Biochemist: The target is a winged helix-turn-helix domain-containing protein from Haloarchaeobius.

Target sequence: MSAHQSFDPPLTQALAYPARVAILGILVERHDERLGASEVATEADLSPSTFHDHRDALIGLGLMEKHDGEGYPSYSLADTEQTAILRELNTVLSRLYAEQEDFSASVEEFVE

Starting minibinder: MTKKEILELIKTPFGAAVAILWIIFKLNEEEEEEGDEDPEEIYKKNLKKAKKVIKELKSMLDN

In silico complex, binder last:
Amino acid sequence: MSAHQSFDPPLTQALAYPARVAILGILVERHDERLGASEVATEADLSPSTFHDHRDALIGLGLMEKHDGEGYPSYSLADTEQTAILRELNTVLSRLYAEQEDFSASVEEFVE
Amino acid sequence: MTKKEILELIKTPFGAAVAILWIIFKLNEEEEEEGDEDPEEIYKKNLKKAKKVIKELKSMLDN
């Protein structure tokens, strides 16, 4: 993947996959909930096998947390410095997109 | 990540958050090659940059 000696933080490893981005979006939006596998997979529009592969990768990266209680396992956004930043960015950007016309153009200029 | 993929991402607030973090962390990977700095310290600098961007975005929310 990387041709140079660089630190690849867990977020950048996950963000290269649209399916992982979709899963993370659901978990960020519902960060106070513990969600079942079918619930997340259905909302992300993923097959069970595709979801399970990305789920395992996200858990291995420390971005998703598995809760093994009584009954079926459930999942939530992990509580790390990176995921907190992602949640906070999502919150402030959600407000800017809603309150300011065409704010995506400002974001486009930043990411170029 | 391609420019086309980034342009699709920024259509939504969450996608914009993803794109911003991607740029911050990937640009520092290239600087790391030039600077030969400790990767852990570069990661911490990227987190600080991300927090600074959040603060600037919050300032754009008019009272």

All structures and outcomes here are computed predictions, untested by experiment.

Say what mutating the binder's Phe14 to Leu does to the interaction with the target.

Structural biologist: It is predicted to loosen it. Phe14, on the binder's second helix, nestles against target Val21, Leu24, Gly25, Val28, Leu86 and Asn90. Leucine keeps the backbone hydrogen bond to Asn90 but no longer reaches Leu24, so it probably underfills this largely hydrophobic pocket. The starting design remains the parent.

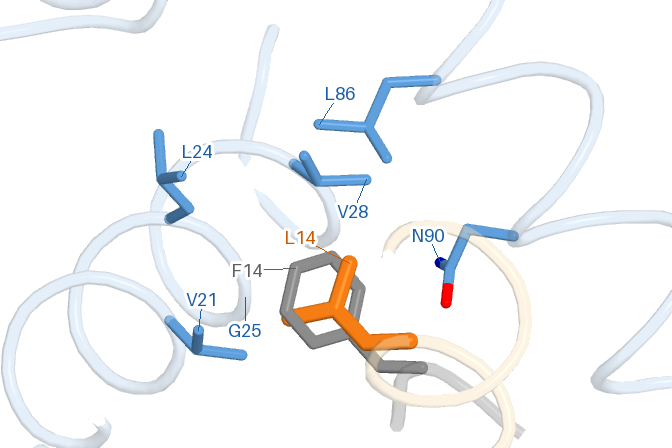
Phe14 to Leu beside target Val21, Leu24 and Asn90, with the old side chain gray, the new one orange and target residues blue. These views use one predicted model apiece and draw its polar contacts as dashes; the text counts only contacts that most of the models share.

Biochemist: I'd welcome your opinion on whether Phe14 to Leu, Pro39 to Phe and Lys58 to Trp together push affinity up or down.

Structural biologist: Predicted affinity goes far down, and no reliable bound arrangement emerges. In the parent, Pro39 rests on target Phe7, and Lys58 forms a salt bridge with target Glu88. Tryptophan cannot supply that charge, which may compound the cost of Leu14. We keep the parent.

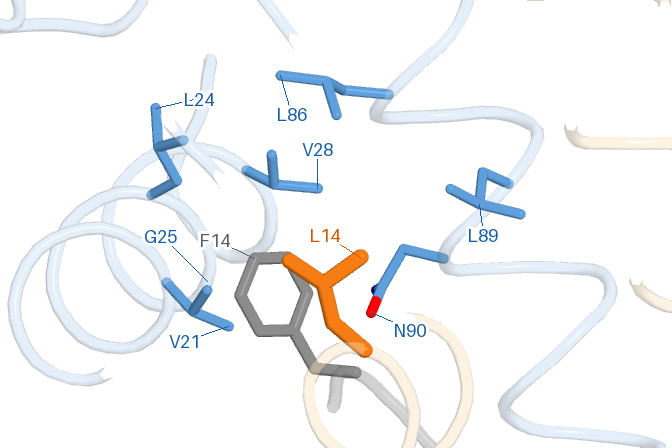
Phe14 to Leu near target Val21, Leu24, Leu86 and Leu89.

Biochemist: Is binding gained or reduced with Thr12 to Ser?

Structural biologist: Gained, in the prediction. Either side chain, in the loop before the second helix, only grazes target Tyr97. Elsewhere, contacts shift toward target Pro10, Leu11 and Leu15 while others lapse, but that offers no clear explanation. This becomes the parent.

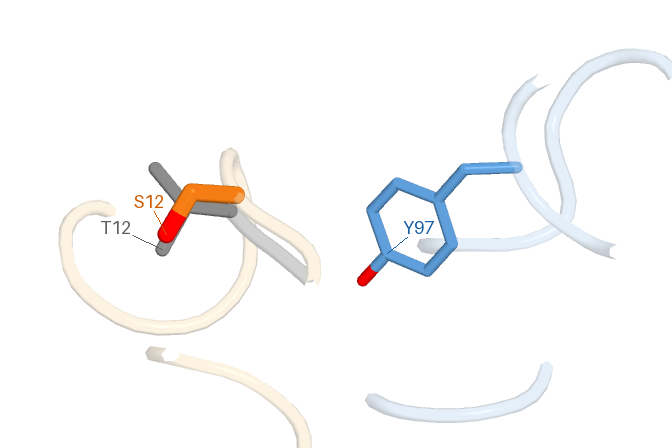
Thr12 to Ser next to target Tyr97.

Biochemist: How would you characterise the impact of Phe25 to Leu, Leu47 to Tyr and Leu57 to Met on the bound state?

Structural biologist: The modelled bound state is greatly destabilised. Leu57, on the third helix, fits against target Val92, Leu93, Leu96 and Phe103, and methionine loses Phe103. Tyr47 keeps target Ile85 but trades Gln82 for Glu81, while Leu25 trades target Leu11 for Pro9. Poorer hydrophobic packing at 57 is plausible, but the mutations can't be separated. None is kept.

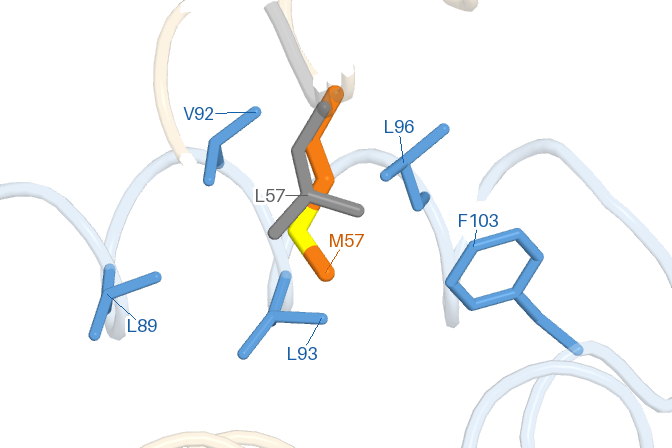
Leu57 to Met among target Val92, Leu93, Leu96 and Phe103.

Biochemist: How do Leu47 to Phe, Lys51 to Leu and Leu57 to Asn look for binding?

Structural biologist: Very poor: predicted binding deteriorates sharply, without a trustworthy placement. Asparagine would bring a polar amide into Leu57's hydrophobic patch. Phenylalanine adds bulk beside target Ile85, and Leu51 gives up a salt bridge to target Glu81. Any of these might contribute, and the parent stands.

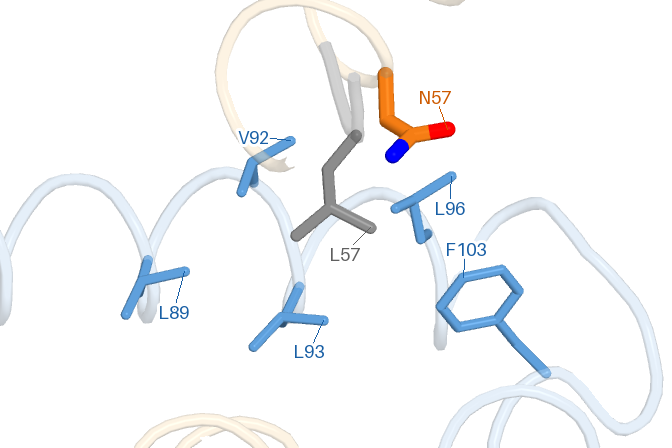
Leu57 to Asn, overlaid on the parent's pose, near target Val92, Leu93, Leu96 and Phe103.

Biochemist: Assume Phe14 to Trp, Phe25 to Leu and Glu34 to Gly are introduced. Is binding predicted to drop?

Structural biologist: No, it's predicted to rise. Trp14 fills the same pocket as phenylalanine and hydrogen-bonds to the backbone of target Val21, in place of the bond to Asn90. Its large ring, with an NH donor, seems suited to that site. Leu25 keeps target Leu11 and Thr12, and loop position 34 has no lasting contact either way. The credit belongs to the set, and all three carry forward.

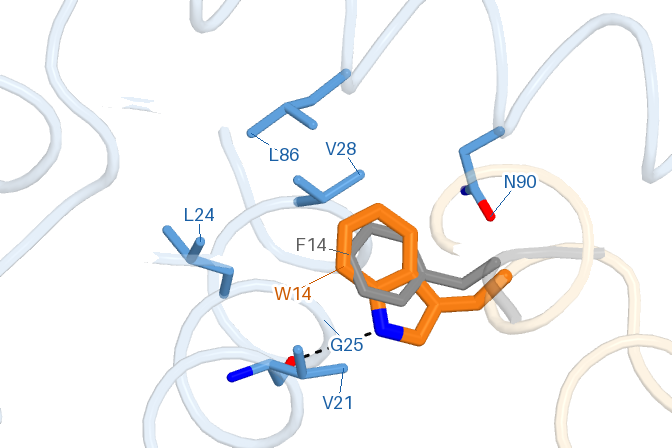
Phe14 to Trp amid target Val21, Leu24, Val28, Leu86 and Asn90.

Biochemist: Say what Asp62 to Asn does to the interaction.

Structural biologist: Nothing notable; the predicted interaction holds. Neither residue, near the binder's C-terminus, engages the target steadily, so the charge probably matters little. Asp62 stays.

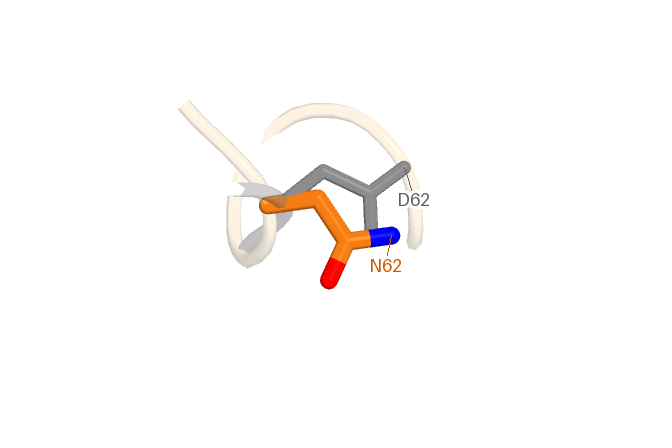
Asp62 to Asn, with no target residue close enough to show.

Biochemist: In your opinion, does Tyr43 to Gln push affinity up or down?

Structural biologist: Down, by the model. From the third helix, Tyr43 spreads over target Phe7, Pro9, Pro10, Leu11 and Gln82, hydrogen-bonding to Gln82 and the Leu11 backbone. Glutamine merely leans on Gln82. The site appears to favor a broad ring with a polar tip, so tyrosine is retained.

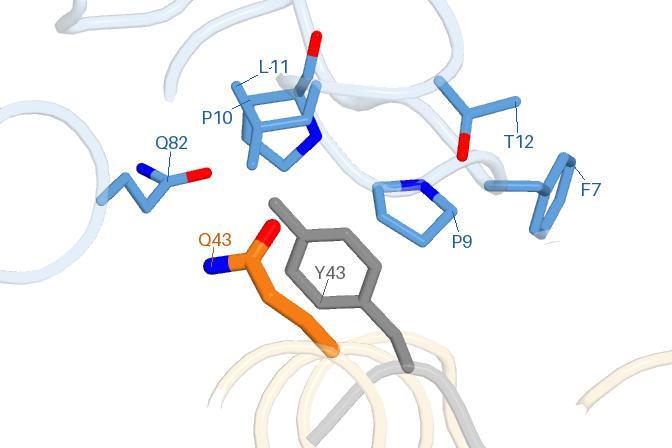
Tyr43 to Gln beside target Phe7, Pro9, Pro10, Leu11 and Gln82.

Biochemist: Is binding gained or reduced with Ser12 to Thr, Glu37 to Leu and Asn46 to Ala?

Structural biologist: The prediction is a gain. Position 12 still just brushes target Tyr97, and neither 37, in a loop, nor 46, in the third helix, holds onto the target. Binder Ile24 newly meets target Phe110. Alanine may favor the helix, but the contacts leave the cause open. This is the new parent, with threonine restored, so serine is evidently not essential.

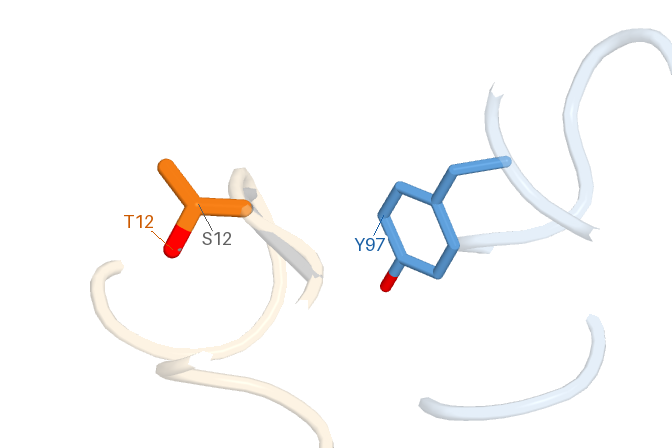
Ser12 to Thr next to target Tyr97.

Biochemist: How would you characterise the bound state with Ile6 to Gln, Glu29 to Lys and Tyr43 to Gln in this round?

Structural biologist: It is predicted to be destabilised. Gln6, on the first helix, mostly lets go of target Val111. Lys29 gains a salt bridge with target Asp8, and Gln43 this time keeps tyrosine's hydrogen bonds, though it misses target Phe7. Those polar interactions apparently can't make up for lost hydrophobic packing. The parent is unchanged.

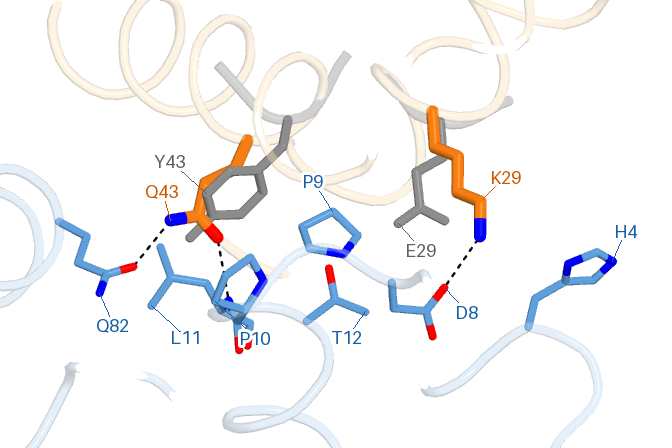
Tyr43 to Gln and Glu29 to Lys near target Asp8, Pro9, Leu11 and Gln82.

Biochemist: How does Pro39 to Glu look for binding?

Structural biologist: Unremarkable, with predicted binding about the same. Glutamate lies against target Phe7 as proline does, suggesting that this contact doesn't require proline's ring. Pro39 stays.

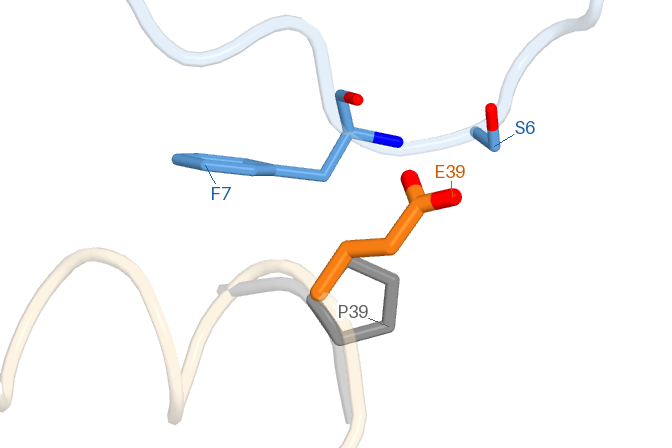
Pro39 to Glu beside target Ser6 and Phe7.

Biochemist: Assume Lys51 to Glu is introduced. Is binding predicted to drop?

Structural biologist: No, it's predicted to stay roughly level. The salt bridge with target Glu81 gives way to neighbouring negative charges, while contact with target Ile85 survives. Perhaps water screens the charges, leaving that bridge worth little. Lysine is kept.

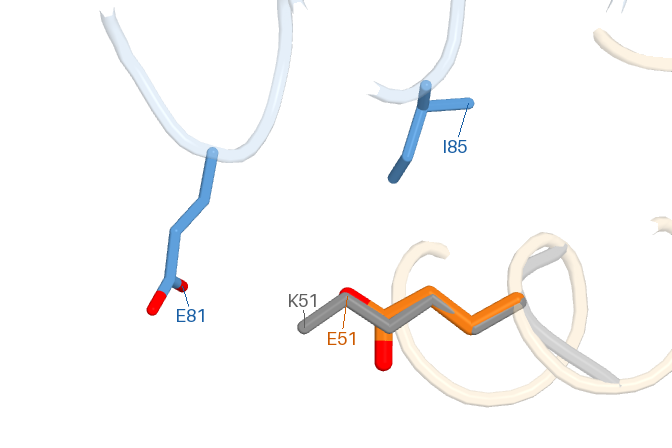
Lys51 to Glu near target Glu81 and Ile85.

Biochemist: Say what Trp22 to Phe, Tyr43 to Asp and Leu47 to Ile do to the interaction.

Structural biologist: They loosen it in the model. Trp22 covers target Thr12, Leu15 and Ala16, whereas phenylalanine hardly reaches Leu15. Asp43 keeps target Pro9 and the Gln82 hydrogen bond but loses Phe7, Pro10 and Leu11. Ile47 adds target Glu81 and Gln82. Losing Tyr43 is a likely contributor, since replacing it alone also hurts. We stay with the parent.

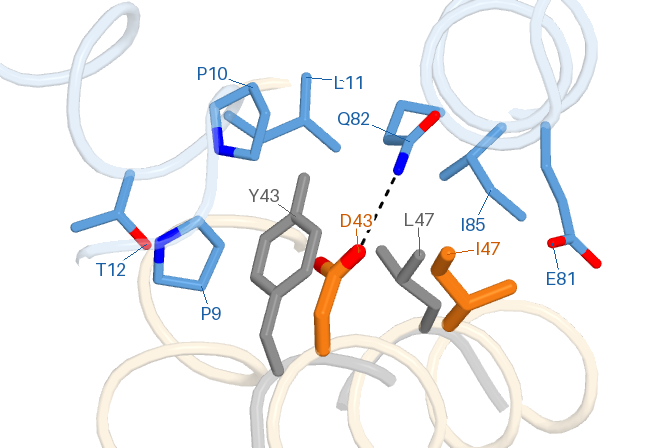
Tyr43 to Asp and Leu47 to Ile near target Pro9, Leu11, Gln82 and Ile85.

Biochemist: I'd welcome your view on whether Trp14 to Phe, Trp22 to Phe and Glu29 to Asp push affinity up or down.

Structural biologist: Neither direction, the prediction suggests. Phe14 occupies the same pocket and regains its backbone bond to target Asn90. Phe22 again sheds most of its contact, and Asp29 loses a faint touch on target Pro9 and Thr12. A new salt bridge from binder Lys3 to target Glu112 might compensate. Either aromatic seems workable at 14, but the parent carries on.

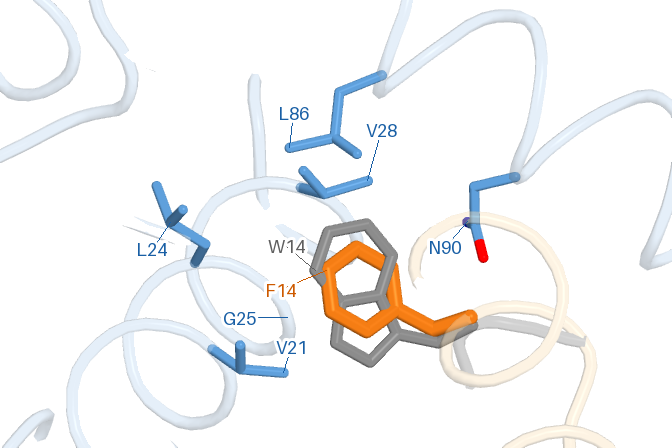
Trp14 to Phe amid target Val21, Leu24, Leu86 and Asn90.

Biochemist: Is binding gained or reduced with Met60 to Thr?

Structural biologist: Neither; it's computed to be essentially unchanged. Met60 touches target Phe103 and makes a backbone hydrogen bond to Gln100, while threonine settles on target Leu96 instead. This end of the third helix seems adaptable. Methionine remains.

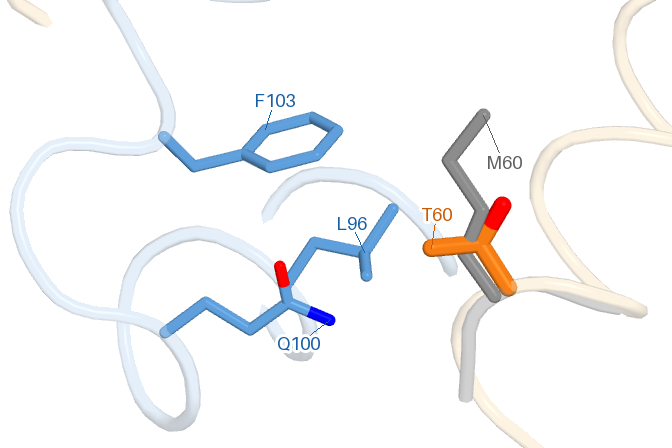
Met60 to Thr near target Leu96, Gln100 and Phe103.

Biochemist: How would you characterise the impact of Ile54 to Trp on the bound state?

Structural biologist: The predicted bound state is severely destabilised, with no dependable binding geometry. Ile54 sits against target Ile85, Glu88 and Leu89, where the helices meet, and tryptophan is probably too bulky for that space. Isoleucine stays.

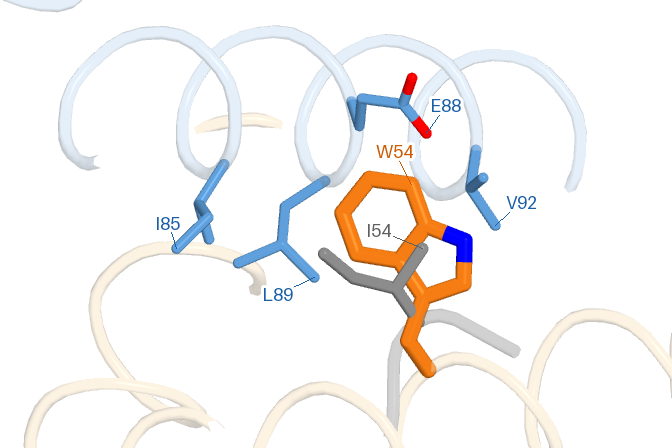
Ile54 to Trp beside target Ile85, Glu88, Leu89 and Val92.

Biochemist: How do Pro13 to Arg, Ala19 to Tyr and Leu47 to His look for binding?

Structural biologist: Very poor: predicted binding falls steeply, and the model can't place the binder with confidence. In the parent, Pro13 tucks against target Leu93, Ser94 and Tyr97, Ala19 skims target Val111, and Leu47 rests on target Ile85. Added bulk or polarity could disturb any of these sites. The mutations are dropped.

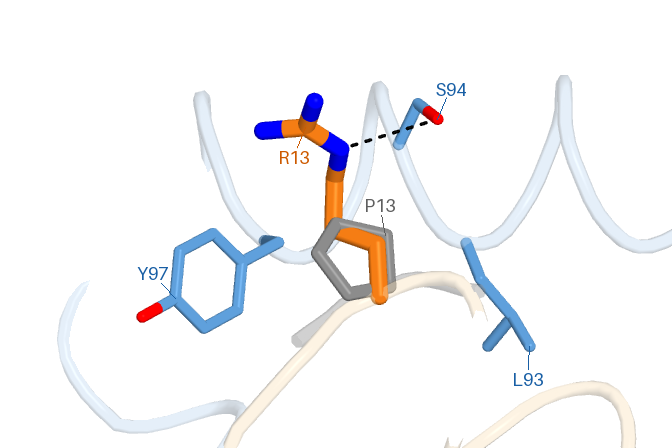
Pro13 to Arg beside target Leu93, Ser94 and Tyr97.

Biochemist: Which design comes out best overall?

Structural biologist: The parent from round nine, predicted to bind far better than the start, with a confidently modelled interface. It carries Phe14 to Trp, Phe25 to Leu, Glu34 to Gly, Glu37 to Leu and Asn46 to Ala.

Its sequence: MTKKEILELIKTPWGAAVAILWIILKLNEEEEEGGDLDPEEIYKKALKKAKKVIKELKSMLDN

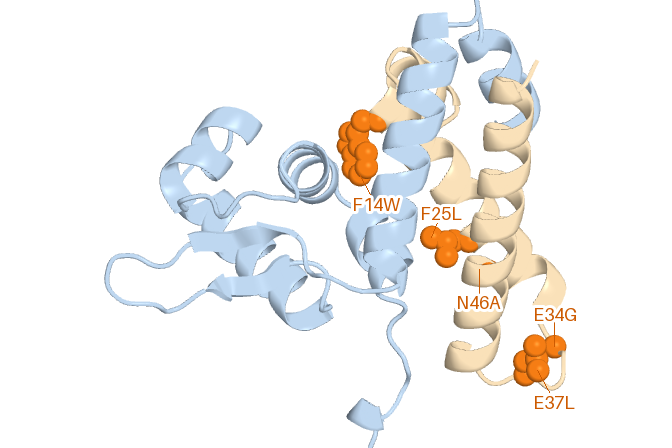
The whole final complex, with the target pale blue, the binder pale orange and side chains that differ from the start as orange spheres.

Biochemist: What does this target want from a binder?

Structural biologist: The predictions favor well-fitted hydrophobic packing. The clearest preferences are an aromatic at binder position 14 for the pocket around target Val21 and Leu24, tyrosine at 43 for target Phe7 through Leu11 and Gln82, and a compact aliphatic residue at 54 against target Ile85 and Leu89. They also favor keeping binder Ile6, Pro13, Leu47, Leu57 and Lys58, though these are only changed in combinations.

Binder positions 39, 51, 60 and 62 tolerate the substitutions tried, and a salt bridge gained or lost is a poor guide to predicted binding. The changes to avoid are leucine at 14, smaller polar residues at 43, bulk at 54 and, more tentatively, polar residues at 57.